The target is a DUF5666 domain-containing protein from Propionivibrio, and the chain shown may be only one domain of it.

Target sequence: MRSLLLNALCATVFAFSATTALAADVKMVGVVEKIQLAPDGKSAKATLKDNKSGNSVVLSIGDDETLDKFKDKRIQVGDEIRARFDDAGGNNQSKSFRKTAGC

Starting binder, a nanobody, with residues numbered sequentially along the chain shown: QVQLQESGGGLVQPGGSLRLSCTASESTFSSYDVGWYRQISGKERELVARIREYDDSTDYSDSVKGRFTITRDNTKNTVYLQMNSLKRGDTAVYYCNAVDEFSDDPKDIWGQGTQVTVSS

A model of the two together, with the target as the first chain:
């Protein structure tokens, strides 16, 4: 005998809002594995091994102070670095890049 | 502003032990690299032990390695210095230091100090 199915559509519309990602600076301490200066000397890539995770992270370097330290070996492979970088653009743009030894 | 309070200093015989405590006034202490420094009478303040915020790695002066141990308890906003096998040369005022090394302009924060005297 007859079933009346009232379709109470509680369509919970979860609108997937595209939220603007506001990236905070990423903090890291790691050891330099690799430094790759661009041919024009105006940028570099630095690969750090993260002391916490053990993963290698590639940072983009564009500041003159850090680039000069790469060129004259004040920073080199094996040095421990305290860094902050912006990962929002997919290139890990360095904001701060300093050796930890000697305060 | 964070304030640091040292405790646990005192008079002890050679070979004895003391535990120093450094307690912060605010819960942000977990964001700081924390160290113990000491000032032996007539000398400059020198690093004794430090513990890093990022990875809890520790560093010791050569004069205290194997005898002193630094530990952090973030649930209590406290850093400890366990001092074993104390020698007369360990007599000093011991200071707690905190610094947020990731800050754009890192500033040292110092406690008032606690006296440790090793005497027979």

Every structure and every verdict on binding below comes from computation; none of it has been measured in an experiment.

Design 1 carries Arg50Tyr + Ser103Asn. Versus the parent sequence, which here is the starting binder, the variant is probably an equally good binder. Binder Arg50, in CDR2, only grazes the target's Cys103, and Tyr50 finds no lasting partner. Binder Ser103, in CDR3, has a marginal contact with the target's Arg98, and Asn103 keeps just that. Elsewhere, binder Arg52 loses its salt bridge with target Glu80, binder Asp55 loses its hydrogen bond to target Asn51, and binder Tyr54 adds packing against target Asp50. Both mutated positions contribute little to begin with, which may be why the prediction hardly moves. The parent sequence is kept.

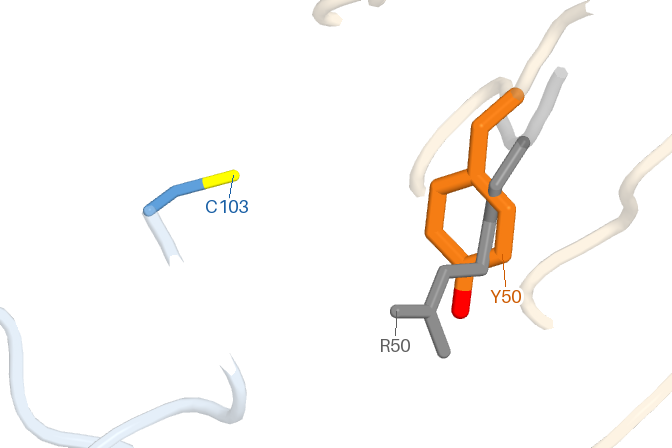
Close-up of Arg50Tyr near target Cys103, with the old side chain in gray, the new one in orange and the target in blue. Only one of the repeated predictions is pictured each time, with dashes for its possible hydrogen bonds; the text counts only contacts that most of the models share.

Design 2 carries Tyr54Phe + Ser103Phe + Asp104Leu. For the binder in complex with the target, this is predicted to be a strongly affinity-reducing change. In the parent sequence, Tyr54 of CDR2 lies against the target's Met28, Val29 and Lys52 and hydrogen-bonds to its Asp50, while Asp104 of CDR3 forms a salt bridge with target Arg84. The model gives no trustworthy placement for the three new side chains. Phe54 keeps the aromatic ring but has no hydroxyl, and Leu104 has no charge, so two polar links are probably lost together. The trial cannot say which mutation matters most. The parent sequence stays.

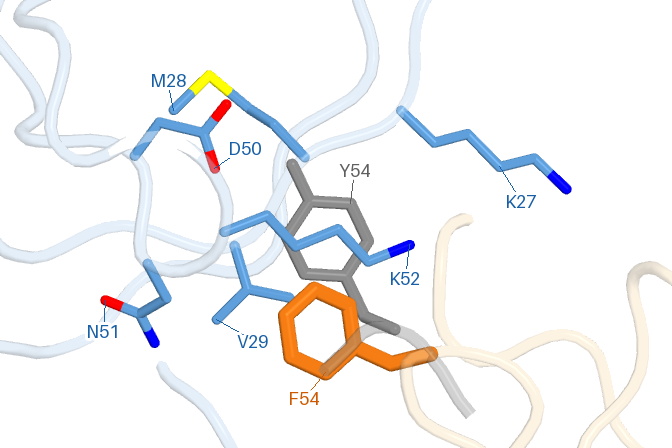
Close-up of Tyr54Phe with target residues Lys27, Met28, Val29, Asp50, Asn51 and Lys52.

Design 3 carries Tyr54Arg + Phe102Leu. The complex formed by the target and this binder is likely far looser than with the parent sequence. Phe102, in CDR3, is the other large aromatic of the starting interface and covers the target's Lys27, Met28 and Arg82. Here both aromatic rings disappear at once, and no reliable pose comes back. Leu102 is still greasy but smaller and not aromatic; Arg54 brings a positive charge close to target Lys52. The loss of aromatic surface is a plausible cause, though the two mutations are not separated. Neither is carried forward.

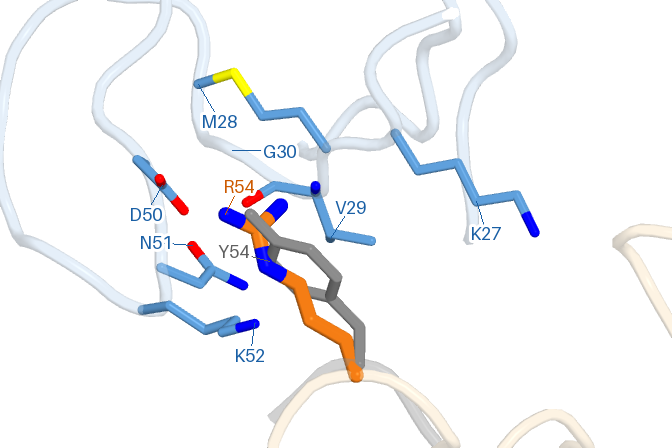
Close-up of Tyr54Arg, laid onto the parent pose, with target residues Lys27, Met28, Val29, Gly30, Asp50, Asn51 and Lys52.

Design 4 carries Tyr54Trp + Glu101Asp + Asp104Glu. Seemingly, the variant's affinity for the target, compared with that of the parent sequence, is much lower. Glu101, in CDR3, packs along the target's Arg82, and its backbone hydrogen-bonds to target Arg98. The two acidic swaps keep their charge and change only length, one shorter and one longer. Trp54 keeps an aromatic side chain but is bulkier than Tyr. The prediction settles on no dependable arrangement, so perhaps size counts at these positions as well as chemical type. Which of the three does the damage remains open, and the parent sequence is unchanged.

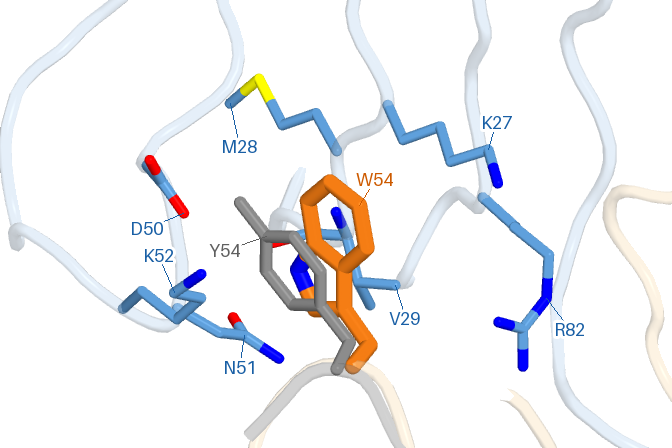
Close-up of Tyr54Trp, laid onto the parent pose, with target residues Lys27, Met28, Val29, Asp50, Asn51, Lys52 and Arg82.

Design 5 carries Asp33Thr + Phe102Gln + Pro106Gly. Incorporating these mutations is expected to reduce affinity sharply. Asp33, in CDR1, makes a salt bridge with the target's Arg82; Thr33 has no charge and cannot replace it. Gln102 swaps an aromatic side chain for a polar one where the parent sequence covers target Lys27, Met28 and Arg82. Pro106, also in CDR3, has only a faint contact with target Arg98. With the pose of the new residues unresolved, the likeliest explanation is the joint loss of the charge at 33 and the ring at 102. The parent sequence carries on as before.

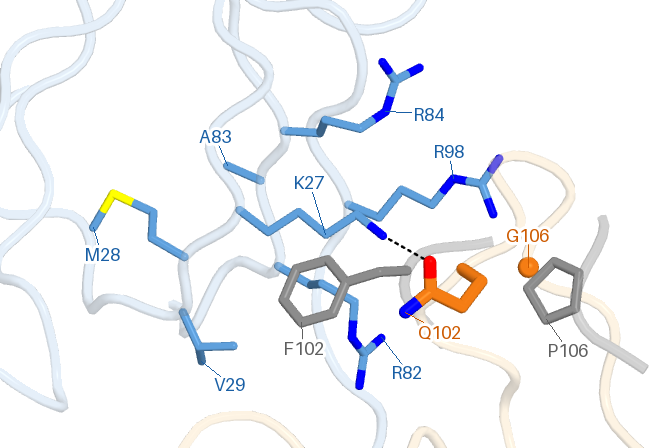
Close-up of Phe102Gln + Pro106Gly with target residues Lys27, Met28, Val29, Arg82, Ala83, Arg84 and Arg98.

Design 6 carries Asp33Asn + Ser103Phe + Asp104Glu. For this binder, the combination is predicted to hinder binding severely. Asn33 is nearly the same size as Asp33 but neutral, so it cannot form the salt bridge to target Arg82. Glu104 could in principle still pair with target Arg84, and Phe103 puts a large ring where a small serine barely meets target Arg98. None of the three can be placed with confidence. The missing charge at 33 is one reasonable suspect, but the bulk at 103 is another. All three mutations are dropped.

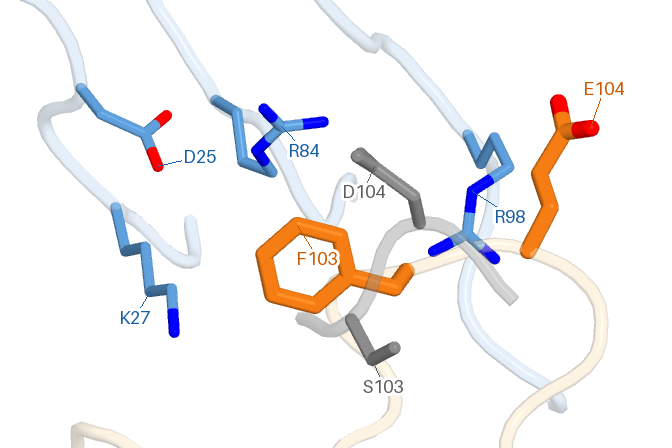
Close-up of Ser103Phe + Asp104Glu with target residues Asp25, Lys27, Arg84 and Arg98.

Design 7 carries Ser31Asn + Glu101Arg. Versus the parent sequence, the variant is probably an equally good binder. Position 31, in CDR1, has no stable contact with either residue. Arg101 reverses the charge of Glu101 and sits near the like-charged target Arg82, yet still packs on it and keeps the backbone hydrogen bond to target Arg98. Arg52 loses its salt bridge with target Glu80, and Asp55 its hydrogen bond to target Asn51. In return, Arg50 packs on target Cys103, Tyr54 on Asp50 and Phe102 on Val29. These gains may offset the losses. The parent sequence is retained.

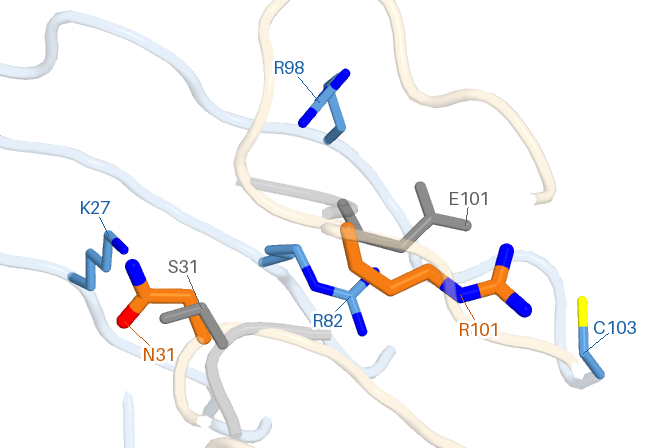
Close-up of Ser31Asn + Glu101Arg with target residues Lys27, Arg82, Arg98 and Cys103.

Design 8 carries Asp33Tyr + Tyr54Arg. For the binder in complex with the target, this is predicted to be a strongly affinity-reducing change. Tyr33 replaces the acid that pairs with target Arg82, and Arg54 replaces the ring that packs on target Met28, Val29 and Lys52 and bonds to Asp50. The calculation yields no believable position for either newcomer. Exchanging a negative charge for a neutral ring, and a ring for a positive charge, probably suits neither spot on this Arg- and Lys-rich surface. The two effects cannot be told apart, and the parent sequence remains.

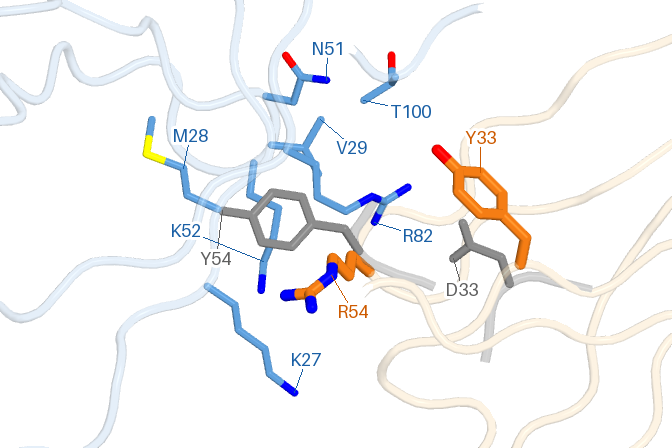
Close-up of Asp33Tyr + Tyr54Arg, laid onto the parent pose, with target residues Lys27, Met28, Val29, Asn51, Lys52, Arg82 and Thr100.

Design 9 carries Arg52Lys + Tyr54Arg + Asp55Asn, all in CDR2. The complex formed by the target and this binder is likely far looser than with the parent sequence. Arg52 pairs with target Glu80 while lying near the like-charged Arg82, and Lys52 keeps its positive charge. Asn55 stays polar but loses the negative charge of Asp55, which hydrogen-bonds to target Asn51. No firm pose emerges for the altered loop. Arg52Lys and Asp55Asn are mild swaps, so the loss of the Tyr54 ring seems the more probable cause, without being proven. Nothing is carried forward.

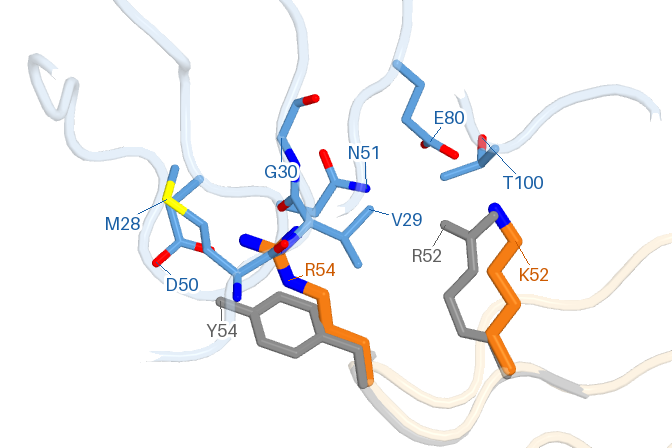
Close-up of Arg52Lys + Tyr54Arg, laid onto the parent pose, with target residues Met28, Val29, Gly30, Asp50, Asn51, Glu80 and Thr100.

Design 10 carries Tyr54Lys + Glu101Lys. Seemingly, the variant's affinity for the target, compared with that of the parent sequence, is much lower. Both mutations add positive charge, one near target Lys52 and the other near target Arg82. The model cannot settle where either lysine goes. Repulsion is a natural suspicion, but Arg101 in design 7 is tolerated beside the same Arg82, so charge at 101 alone is a weak explanation; losing Tyr54 fits better. The parent sequence stays as it is.

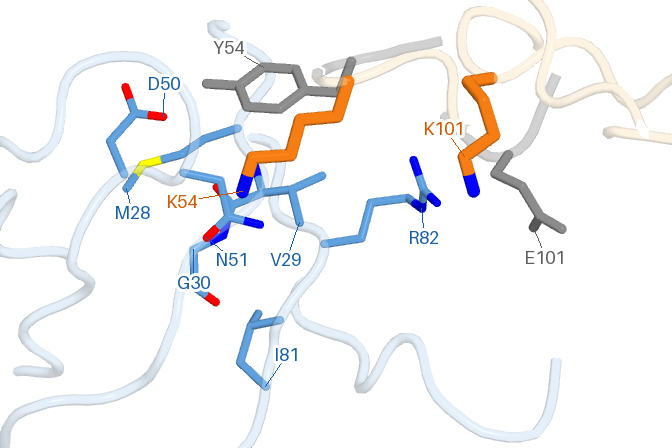
Close-up of Tyr54Lys + Glu101Lys, laid onto the parent pose, with target residues Met28, Val29, Gly30, Asp50, Asn51, Ile81 and Arg82.

Design 11 carries Phe102Trp + Asp105Pro, both in CDR3. Incorporating these mutations is expected to boost affinity. Phe102 covers the target's Lys27, Met28 and Arg82; Trp102 covers those and also Val29 and Arg84, and its backbone hydrogen-bonds to Arg84. Tyr54 adds packing on target Asp50 and Asn51. Asp104 gives up its salt bridge with target Arg84, and position 105 has no steady contact before or after. The larger aromatic surface of Trp probably accounts for much of the gain, though a contribution from Pro105 cannot be excluded. Both mutations are carried forward, and this becomes the new parent sequence.

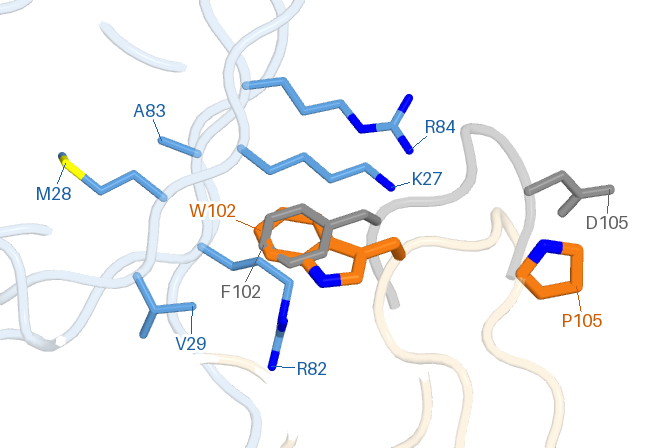
Close-up of Phe102Trp + Asp105Pro with target residues Lys27, Met28, Val29, Arg82, Ala83 and Arg84.

Design 12 carries Tyr54Glu + Glu101Gln. For this binder, the pair is predicted to hinder binding severely. In the new parent sequence Tyr54 packs on target Met28, Val29, Asp50, Asn51 and Lys52 and hydrogen-bonds to Asp50, while Glu101 packs on target Arg82. Glu54 has no ring and brings a negative charge towards the acidic Asp50. Gln101 is close in size to Glu but neutral. Neither side chain gets a convincing placement. The absent ring at 54 is the probable weak point, though Gln101 is not tested alone. The parent sequence keeps Tyr54 and Glu101.

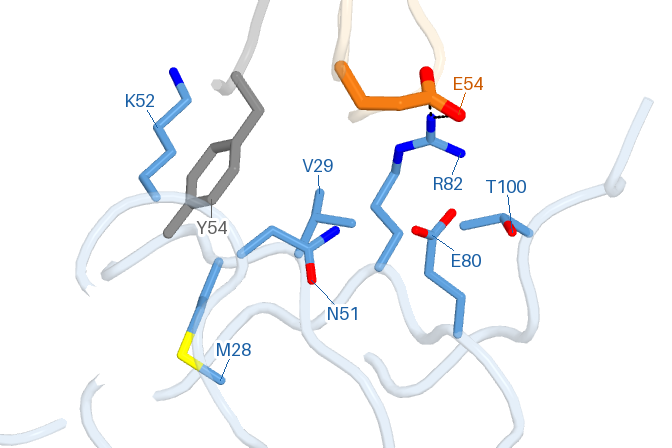
Close-up of Tyr54Glu with target residues Met28, Val29, Asn51, Lys52, Glu80, Arg82 and Thr100.

Design 13 carries Glu101Ile + Asp104Leu. Versus the parent sequence, the variant is probably a much weaker binder. This time the new contacts are visible: Ile101 packs on target Arg82 and gains a backbone hydrogen bond to it, and Leu104 packs on target Arg98. Meanwhile Asp33 loses its salt bridge with target Arg82, Asp55 its hydrogen bond to target Asn51, and Asp59 its packing on target Cys103. The local gains are greasy side chains set against charged arginines, and they probably do not repay the lost salt bridge. The parent sequence is unchanged.

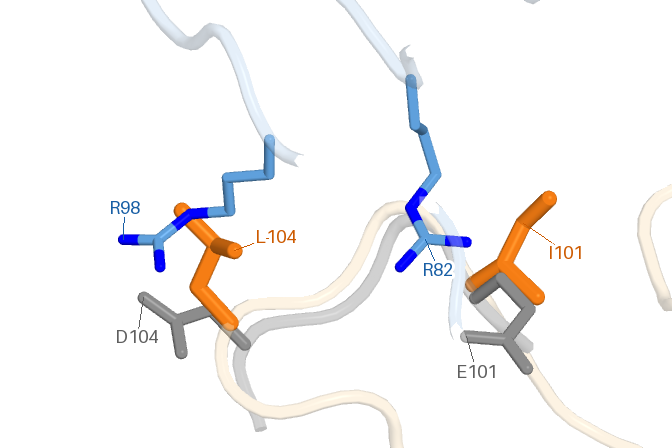
Close-up of Glu101Ile + Asp104Leu with target residues Arg82 and Arg98.

Design 14 carries Asp56Gly + Asp104Pro + Pro105Asp. For the binder in complex with the target, this is predicted to be an affinity-enhancing change. Position 56, in CDR2, has no lasting contact as Asp or as Gly. Pro104 only brushes target Arg98, and Asp105, a return to the starting residue, touches nothing steadily. Asp55 even loses its hydrogen bond to target Asn51. The contacts therefore do not explain the gain; a change in loop flexibility is possible, since Gly loosens a backbone and Pro stiffens it. All three mutations are carried forward together, with Trp102 retained.

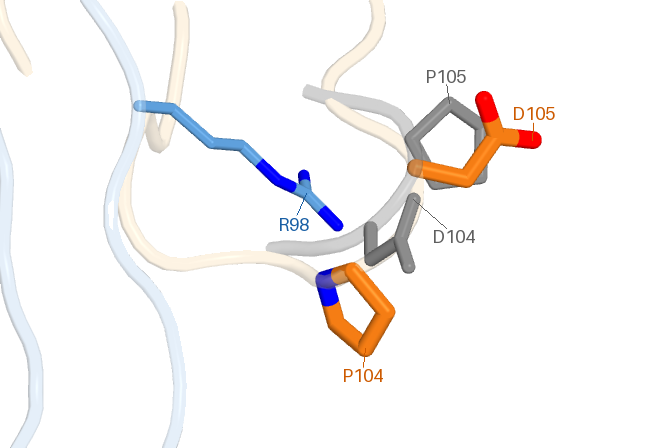
Close-up of Asp104Pro + Pro105Asp with target residue Arg98.

Design 15 carries Arg52Val + Asp59Glu, both in CDR2. The complex formed by the target and this binder is likely far looser than with the parent sequence. Neither position has a steady target contact before or after. The changes appear elsewhere: Tyr54 loses packing on target Asn51 but gains a backbone hydrogen bond to Lys52, Glu101 gains a salt bridge with target Arg98, and Trp102 loses its backbone hydrogen bond to Arg84. This mixed tally does not readily explain so large a predicted drop. The parent sequence stays.

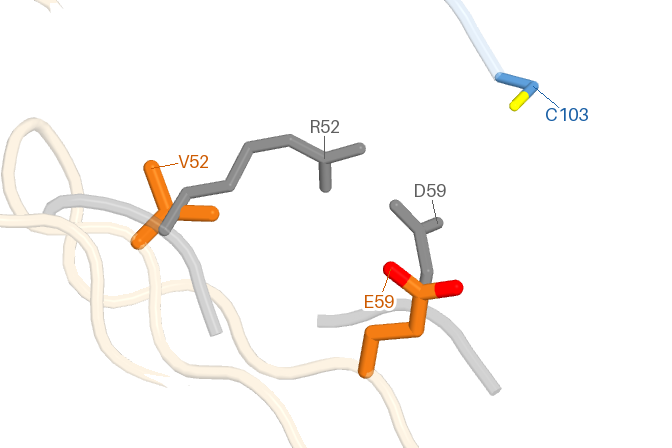
Close-up of Arg52Val + Asp59Glu with target residue Cys103.

Design 16 carries Tyr54Leu + Asp55Ser + Asp59Glu. Seemingly, the variant's affinity for the target, compared with that of the parent sequence, is much lower. Leu54 is greasy but has neither a ring nor a hydroxyl, so it cannot repeat Tyr54's hydrogen bond to target Asp50. Ser55 is smaller than the Asp55 that packs on target Asn51. The new CDR2 has no pose worth trusting. Losing Tyr54 is again a likely contributor, but Asp59Glu also appears in the weak design 15, so blame stays shared. None of the three is kept.

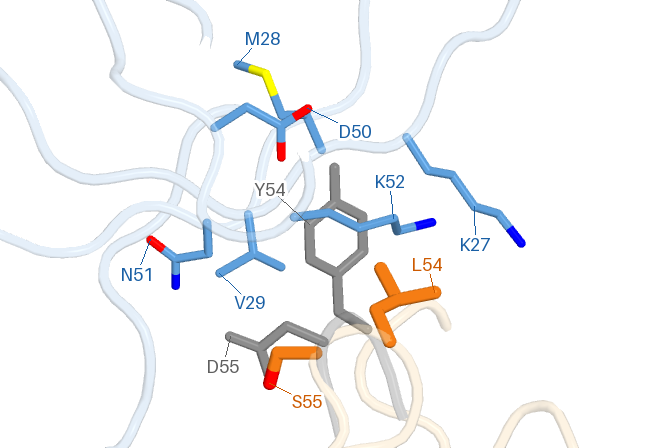
Close-up of Tyr54Leu + Asp55Ser, laid onto the parent pose, with target residues Lys27, Met28, Val29, Asp50, Asn51 and Lys52.

Design 17 carries Asp59Leu + Trp102Tyr. Incorporating these mutations is expected to reduce affinity sharply. Trp102 spans target Lys27, Met28, Val29, Arg82 and Arg84; Tyr102 is aromatic but smaller. Asp59 has no steady contact, and Leu59 removes its charge. The predicted interface is no longer well defined. Reduced aromatic surface at 102 is a fair inference, with the effect of Leu59 unresolved. The parent sequence keeps Trp102 and Asp59.

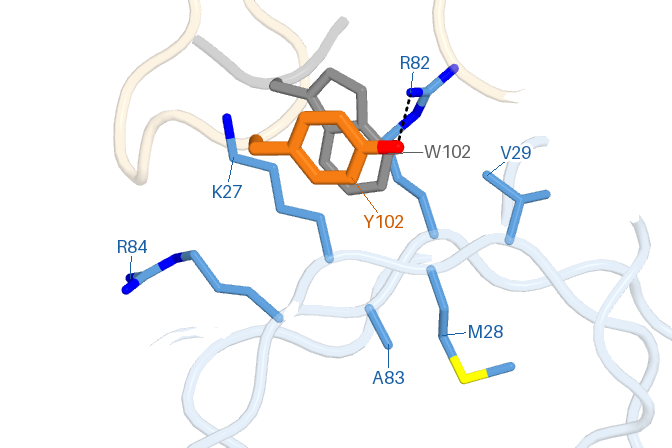
Close-up of Trp102Tyr with target residues Lys27, Met28, Val29, Arg82, Ala83 and Arg84.

Design 18 carries Arg52Lys + Tyr54Lys + Asp55Glu. For this binder, the combination is predicted to hinder binding severely. Lys52 and Glu55 preserve the charges of Arg52 and Asp55, whereas Lys54 exchanges a ring for a positive charge near target Lys52. Once more the modelled side chains have no settled position. The swap at 54 is the most drastic of the three and the likeliest cause, though not an isolated one. The parent sequence is not replaced.

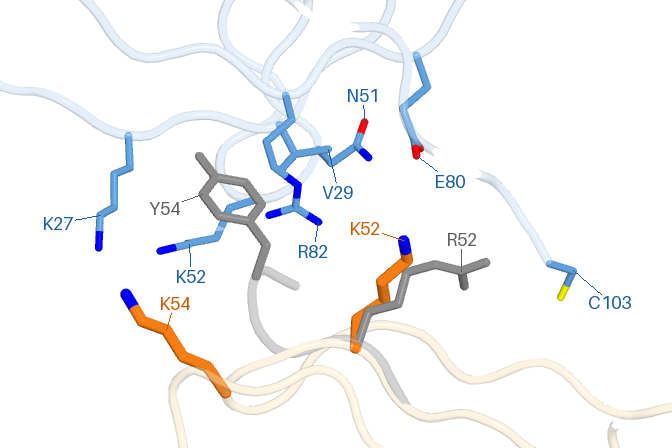
Close-up of Arg52Lys + Tyr54Lys, laid onto the parent pose, with target residues Lys27, Val29, Asn51, Lys52, Glu80, Arg82 and Cys103.

The best design is therefore design 14, which differs from the starting binder by Asp56Gly + Phe102Trp + Asp104Pro. It is predicted to bind far better than the start, on an interface modelled with moderate confidence.

Final binder sequence: QVQLQESGGGLVQPGGSLRLSCTASESTFSSYDVGWYRQISGKERELVARIREYDGSTDYSDSVKGRFTITRDNTKNTVYLQMNSLKRGDTAVYYCNAVDEWSPDPKDIWGQGTQVTVSS

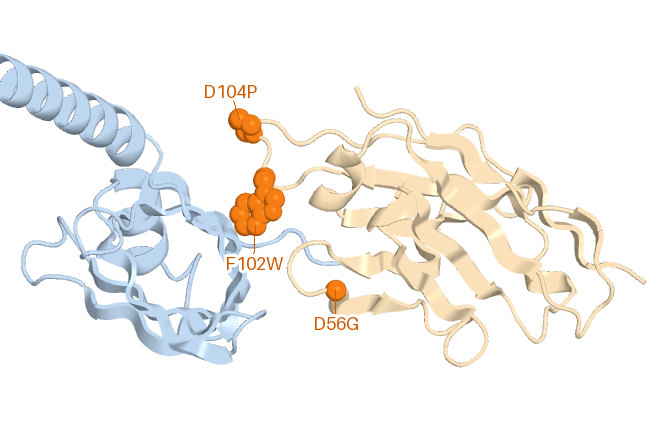
The whole final complex, with the target in pale blue, the binder in pale orange and the side chains that differ from the start as orange spheres.

Taken together, the predictions favor a binder that sets two aromatic side chains on this target and places acid beside its arginines. Position 102 favors the largest ring: Trp covers Lys27, Met28, Val29, Arg82 and Arg84, while Leu, Gln and Tyr all appear in much weaker designs. Position 54 favors Tyr, which combines a ring with a hydrogen bond to Asp50; Phe, Trp, Leu, Arg, Lys and Glu all accompany large predicted losses, though never alone. Position 33 favors Asp for its salt bridge with Arg82, and Thr, Asn and Tyr there fare badly in company. Position 101 is less strict: Glu packs on Arg82 and Arg is tolerated, but Asp, Lys, Gln and Ile occur only in weak combinations.

Around this core, position 104 does not need its starting salt bridge, since Pro sits in the best design, while Leu and Glu appear only in poor ones. Position 103 accepts Ser or Asn, and Phe is best avoided. Gly at 56 is compatible with the best design, and 105 works as Asp or Pro. Asp55 packs on Asn51 in the final model, but its hydrogen bond there seems dispensable. Arg50 finishes with a hydrogen bond to the backbone of Gly102, though Tyr50 is tolerated in the starting binder. Positions 52 and 59 call for caution: they show no steady contact in the final model, yet changing both together is predicted to be costly.